# Mutating a nanobody against a Clostridiaceae HPt domain-containing protein

The target was an HPt domain-containing protein from Clostridiaceae.

Target sequence: METVSCRYDIEGLAKDMEVDLTTISTLYSEYFLEMKENIYKSETLCAKEDYASLERIIHNIKGTSISLNIKDIYYTSLSLDNQLKNNKCEQATCGINTINELFNEAEKDIKEFFHQNGIEL

Starting nanobody, numbered sequentially: QVQLQESGGGLVQAGGSLRLSCAASGTIKIILNMGWYRQAPGKEREFVATITVFGFTDYADSVKGRFTISRDNAKNTVYLQMNSLKPEDTAVYYCAVRAILRGGSGRAYEYWGQGTQVTVSS

In silico complex, binder last:
Amino acid sequence: METVSCRYDIEGLAKDMEVDLTTISTLYSEYFLEMKENIYKSETLCAKEDYASLERIIHNIKGTSISLNIKDIYYTSLSLDNQLKNNKCEQATCGINTINELFNEAEKDIKEFFHQNGIEL
Amino acid sequence: QVQLQESGGGLVQAGGSLRLSCAASGTIKIILNMGWYRQAPGKEREFVATITVFGFTDYADSVKGRFTISRDNAKNTVYLQMNSLKPEDTAVYYCAVRAILRGGSGRAYEYWGQGTQVTVSS
């Protein structure tokens, strides 16, 4: 009846990986746990002005996000990672907040997609 | 366990080309990303290129247009074609993969090779 259009092509990714939706859902579940951990660490490191450690976390967010075709978080974290590498750290708090907002929206959309396919995350 | 075997490094004149290869083997359930990093003497390791299982690629600004990453999923192998090499490309090049192991937690981890030396002389 009502279809929810997910911003991320989860079915396409599953096809390219040659796995079913149940299998790929476990990757998204692990991604949610990792992202919550990394966002918390990022906020802590930013408050300490430990930008070298922050850059490494943002790099990991970038890598894990593109692994699951979550391009909006990838491009946002790419931009922040580049700023941190060039010692342009004044926008770090804003960048982390944007990543967090995008993650909250992504988690909602992805969980709804799986729910409509009979999979509870 | 994951074993990464890099090859193809060496000494080359500026303007020349090299092709790096890295084969991944072991108890791998799935490889999500494969990529290359490099570390020059006295510097921190830096990102060079990455490729995902669905063919997305990205490059460091310093190598865009000169380097091309590709992968052969059947062989679990990633390649880096390096053209128009410059002395500043001199570094140890490391292969990295983000993978989930069989029998593991289901979480993806990043695994690294031992590195291969690329030296570009002027």

Every verdict on binding came from a prediction of the interface, so structures and outcomes alike were computed rather than measured.

## Trial 1: F54R

The first mutation evaluated was F54R, and it gave a tighter predicted binder than the starting design. In CDR2, the binder's Phe54 had rested against target Leu13, Asp16 and Asn69. Arginine kept the Leu13 contact and formed salt bridges with target Asp9 and Asp16. It probably suited this patch because its aliphatic stem could cover a leucine while its charged tip paired with carboxylates. The whole nanobody also shifted, so the gain may not have been purely local. This variant became the incumbent.

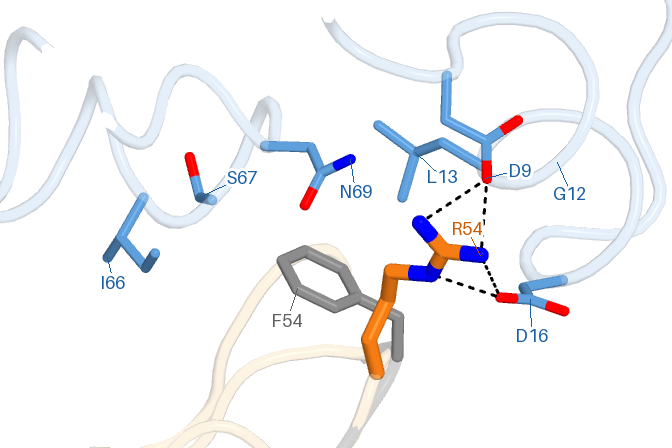
F54R, with the old side chain in gray, the new one in orange and target residues, including Asp9, Leu13 and Asp16, in blue. Dashes in these pictures mark polar contacts in a single prediction; the description keeps to bonds found in a majority of the models.

## Trial 2: D58T+R98T

D58T+R98T weakened predicted binding, and the incumbent stayed. The binder's Asp58, in CDR2, had formed a salt bridge with target Lys62, while its Arg98, in CDR3, had only grazed target Glu34. Neither threonine made a lasting contact. The lost salt bridge was the likelier cause, although the mutations were not tested separately.

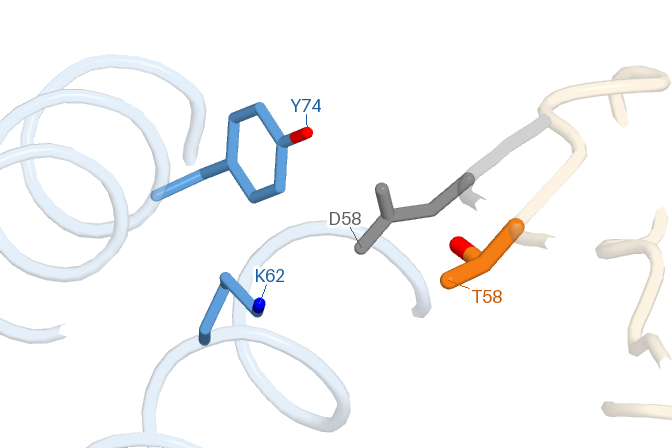
D58T beside target Lys62 and Tyr74.

## Trial 3: I30L

Against this target, I30L was neutral in the prediction and was not kept. In CDR1, the binder's Ile30 had packed against target Met17 and Val19. Leucine, equally large and hydrophobic, held both and also reached target Leu27, with no evident benefit.

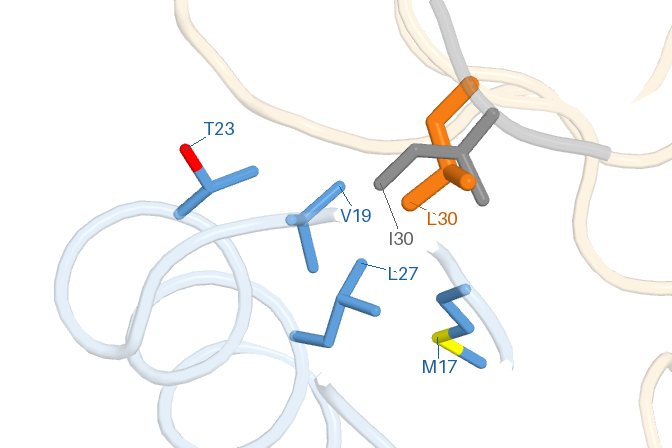
I30L among target Met17, Val19, Thr23 and Leu27.

## Trial 4: R54I+A108P

After R54I+A108P, the binder was predicted to hold the target more loosely than the incumbent did, so both were dropped. Its Ile54 lay against target Leu13 and Asp16 but could not replace arginine's salt bridges. Position 108, in CDR3, made no stable contact before or after. Losing the charge was the simplest explanation, though proline could also have constrained the loop.

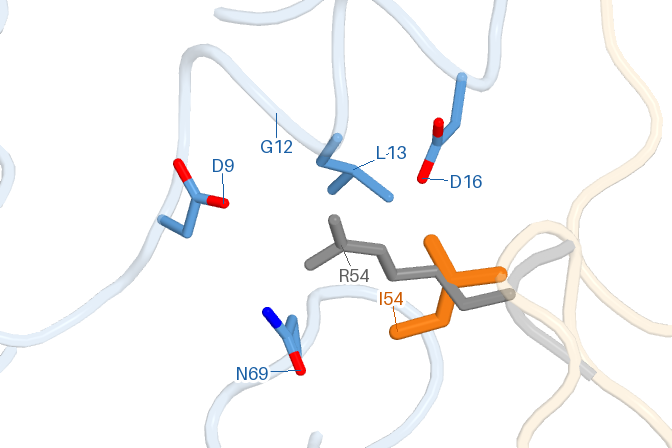
R54I near target Asp9, Leu13 and Asp16.

## Trial 5: F56I

The F56I variant's predicted affinity decreased, and it was set aside. The binder's Phe56, in CDR2, had touched target Ile66 and Tyr74, whereas the smaller isoleucine reached only Ile66. The contacts alone did not establish that losing the aromatic partner caused the decline.

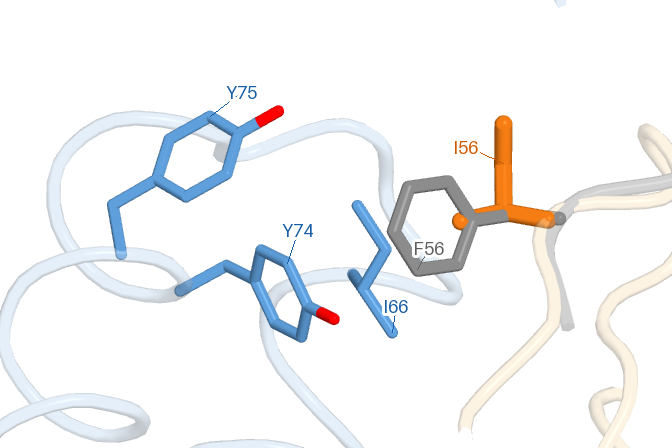
F56I beside target Ile66, Tyr74 and Tyr75.

## Trial 6: F56V

Next under evaluation was F56V, which gave a binder modelled as about as tight as the incumbent. Like isoleucine, valine kept target Ile66 and lost Tyr74. The Tyr74 contact therefore seemed dispensable, and the contacts did not explain why the two replacements fared differently. The binder retained Phe56.

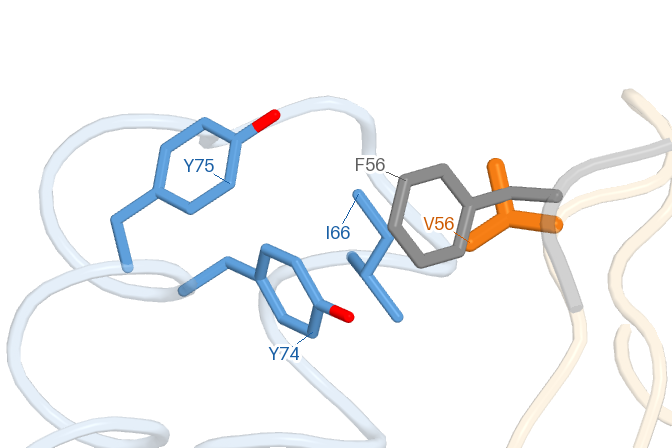
F56V beside target Ile66, Tyr74 and Tyr75.

## Trial 7: I30G

I30G improved predicted binding and joined F54R in the incumbent. Without a side chain, binder position 30 merely brushed target Met17 and Val19. Elsewhere, the binder's Lys29 gained a hydrogen bond to target Thr23 and its Asn33 regained one to target Ser67, while its framework Phe47 left target His59. Glycine allows backbone shapes that other residues resist, so it may have let CDR1 settle into a better position for its neighbours.

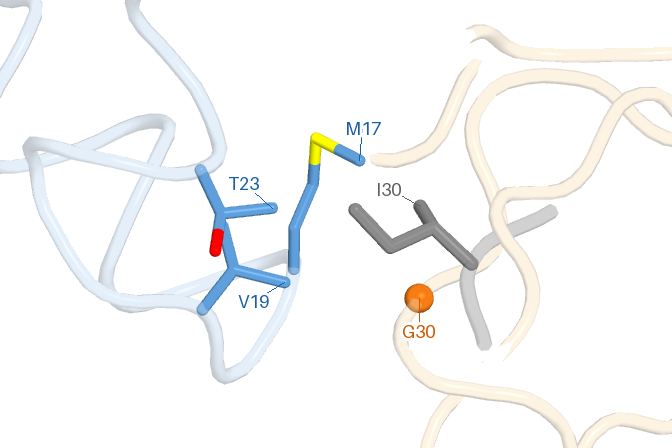
I30G near target Met17, Val19 and Thr23.

## Trial 8: N33D+R107K

For N33D+R107K, the computed effect on binding was favorable, and both mutations entered the incumbent. In CDR1, Asp33 kept asparagine's hydrogen bond to target Ser67. In CDR3, Lys107 still lay against target Glu30 but lacked arginine's salt bridge to it. A carboxylate can accept a stronger hydrogen bond from serine than an amide can, which might explain the gain, but this trial alone could not assign the credit.

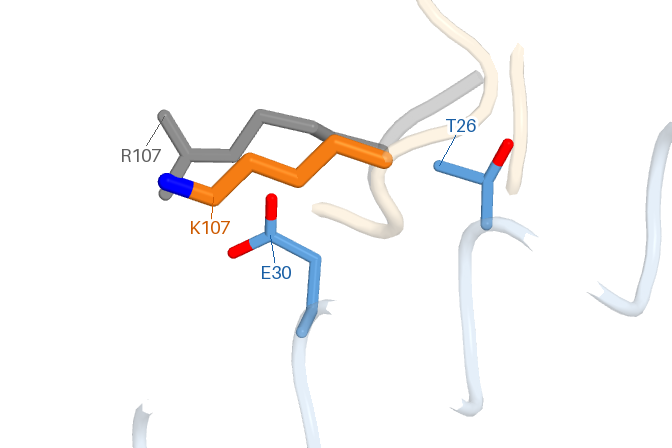
R107K beside target Thr26 and Glu30.

## Trial 9: V53F

After V53F, the binder was expected to grip the target about as tightly as the incumbent did. Both side chains at this CDR2 position sat against target Asp16 and Met17. New contacts appeared elsewhere, including a hydrogen bond from binder Arg54 to the backbone of target Gly12. The ring thus seemed to fit without adding a net benefit, and the binder kept Val53.

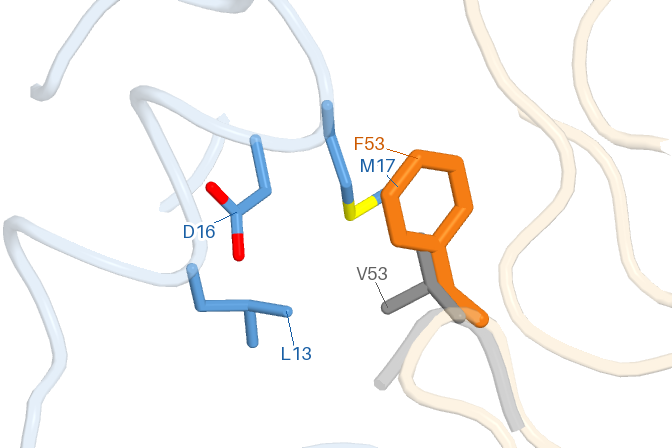
V53F near target Leu13, Asp16 and Met17.

## Trial 10: G30L+R54Q

The G30L+R54Q variant's predicted affinity fell sharply, and it was discarded. The binder's Leu30 packed against target Met17. Its Gln54 touched target Leu13 and hydrogen bonded to Asp16 and Asn69, but the salt bridges were gone. Binder Val53 also lost target Asp16, and binder Ile100 lost target Thr23. Earlier trials suggested that both mutations could have hurt, one by removing glycine's freedom and the other by removing a well-placed charge.

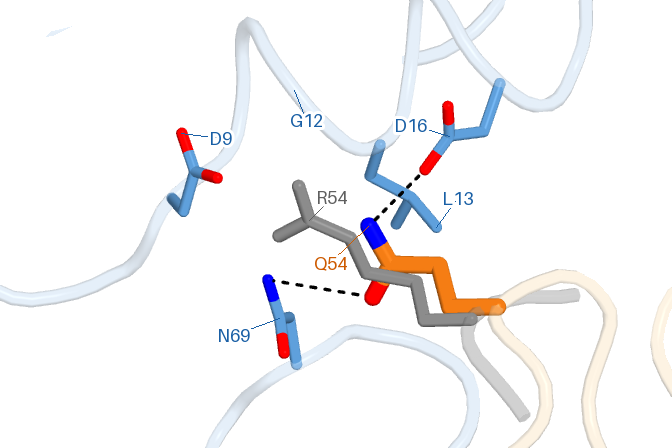
R54Q among target Asp9, Leu13, Asp16 and Asn69.

## Trial 11: L32Y

Evaluating L32Y yielded a looser predicted binder than the incumbent, which stayed in place. In CDR1, Leu32 had nestled against target Met17, Leu27 and Ser67. Tyrosine kept these and added target Leu68, and further contacts formed elsewhere, so lost contacts did not explain the result. The rigid ring or its polar hydroxyl may have suited this largely hydrophobic site poorly.

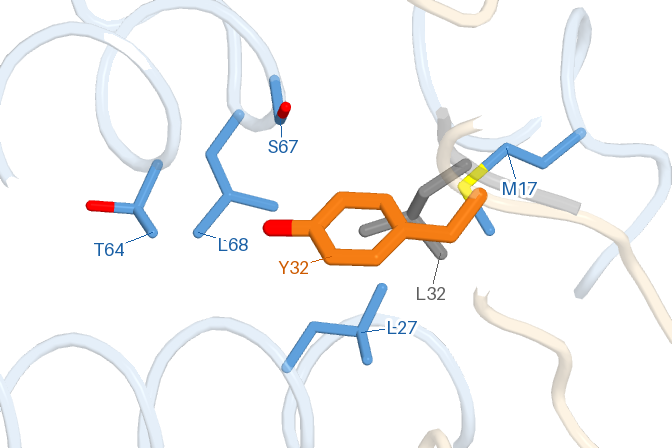
L32Y among target Met17, Leu27, Ser67 and Leu68.

## Trial 12: A108S

A108S had no appreciable effect on predicted binding and was not carried forward. Alanine and serine at this CDR3 position both only skimmed target Leu27, and the added hydroxyl apparently found no partner.

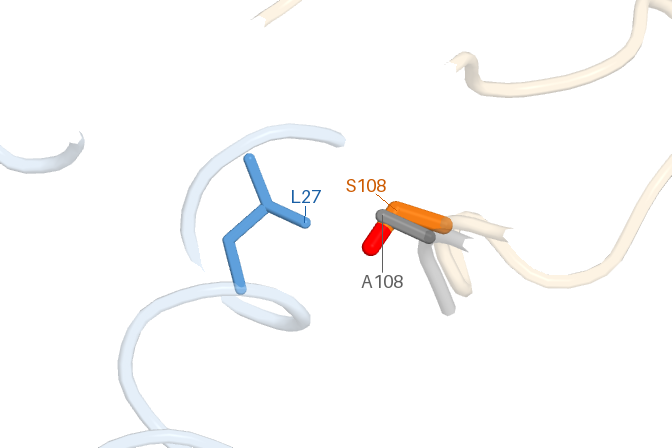
A108S beside target Leu27.

## Trial 13: S105R

The predicted verdict on S105R was neutral, so the binder kept Ser105. This CDR3 serine had been in marginal contact with target Thr26. Arginine hydrogen bonded to that threonine through the backbone, which suggested that its long, charged side chain contributed little.

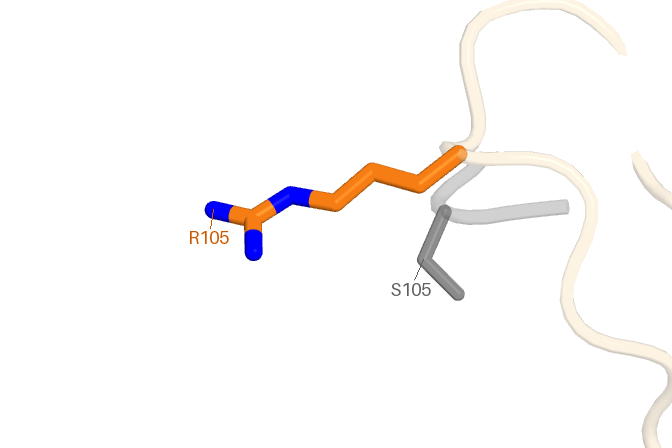
S105R, with no target residue near enough to be drawn.

## Trial 14: T52M+A108L

After T52M+A108L, the binder's modelled hold on the target was looser than the incumbent's, and neither mutation was kept. In CDR2, Met52 packed against target Ser67, whereas threonine had met Ile66. In CDR3, Leu108 made fuller contact with target Leu27. Meanwhile, binder Lys29 lost its hydrogen bond to target Thr23, and binder Asp58 lost its salt bridge to target Lys62. Added bulk at either position may have displaced these polar pairs.

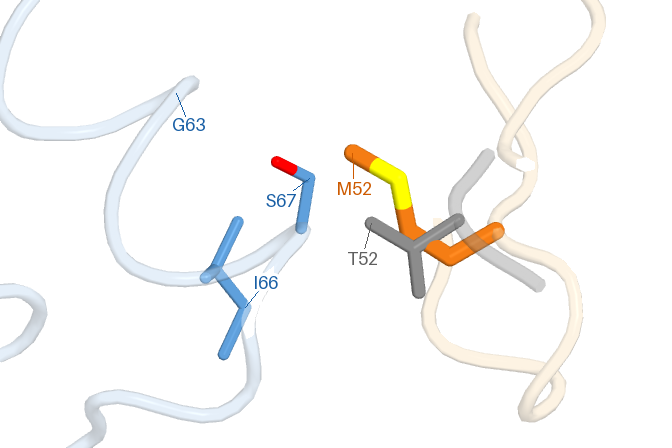
T52M near target Gly63, Ile66 and Ser67.

## Trial 15: K107R

The K107R variant's predicted affinity was maintained, and the incumbent kept Lys107. Restoring arginine brought back the salt bridge to target Glu30 without a clear gain, perhaps because ion pairs must compete with water. This reversal also separated the mutations of trial 8: since either residue served at binder position 107, N33D had probably supplied that improvement.

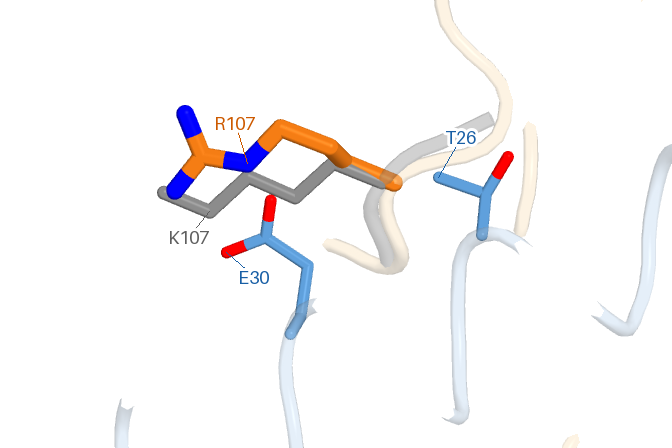
K107R beside target Thr26 and Glu30.

## Trial 16: G106T

With G106T under evaluation, the binder was predicted to be looser than the incumbent, and the mutation was dropped. In CDR3, Gly106 had lightly touched target Thr23, Thr26 and Leu27. Threonine packed against Thr26 and formed backbone and side-chain hydrogen bonds with it. These gains did not explain the decline, though a branched residue may have strained a turn that favored glycine.

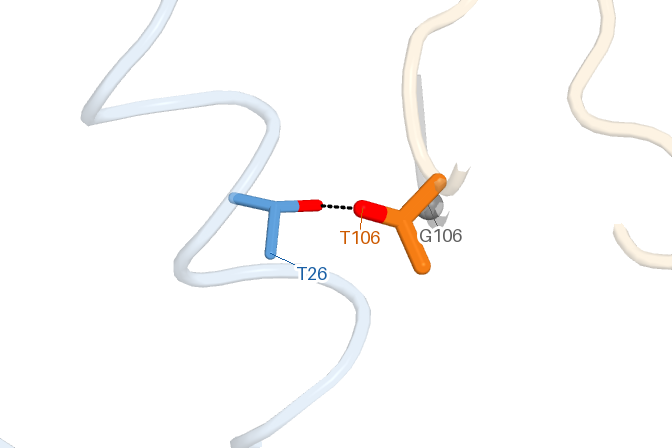
G106T beside target Thr26.

## The best design

The best design was the one from trial 8, carrying I30G+N33D+F54R+R107K. It was predicted to bind far better than the starting nanobody, and its interface was modelled with confidence.

Final sequence: QVQLQESGGGLVQAGGSLRLSCAASGTIKGILDMGWYRQAPGKEREFVATITVRGFTDYADSVKGRFTISRDNAKNTVYLQMNSLKPEDTAVYYCAVRAILRGGSGKAYEYWGQGTQVTVSS

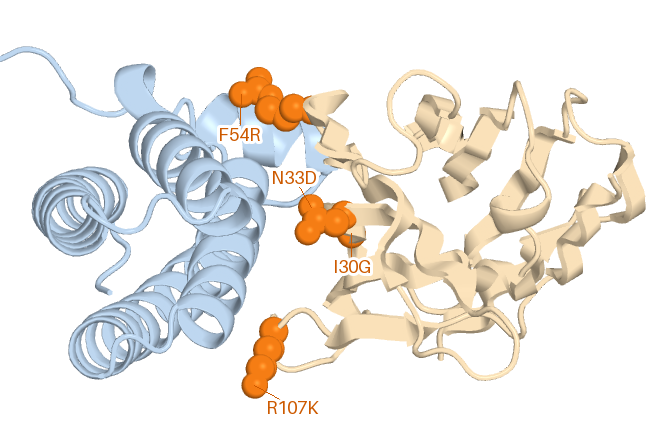
The final complex, with the target in pale blue, the binder in pale orange and the side chains that differ from the start as orange spheres.

## What this target wants from a binder

In CDR2, the predictions favored arginine at position 54, pairing with target Asp9 and Asp16 while covering Leu13. Designs also fared better with Asp58 facing target Lys62 and a small Thr52 against target Ile66, though neither position was changed alone. Valine and phenylalanine both served at binder positions 53 and 56.

In CDR1, they favored glycine at 30, leucine at 32 against target Met17 and Leu27, and probably aspartate at 33 opposite target Ser67. In CDR3, lysine or arginine suited position 107 beside target Glu30. The binder's Lys29 and Ile100 both met target Thr23 but were never varied.

The predictions argued against tyrosine at binder position 32, isoleucine at 56, threonine at 106 and, most likely, any uncharged residue at 54. Extra contacts alone were a poor guide: several larger side chains added them without improving predicted binding, while removing the side chain at position 30 helped.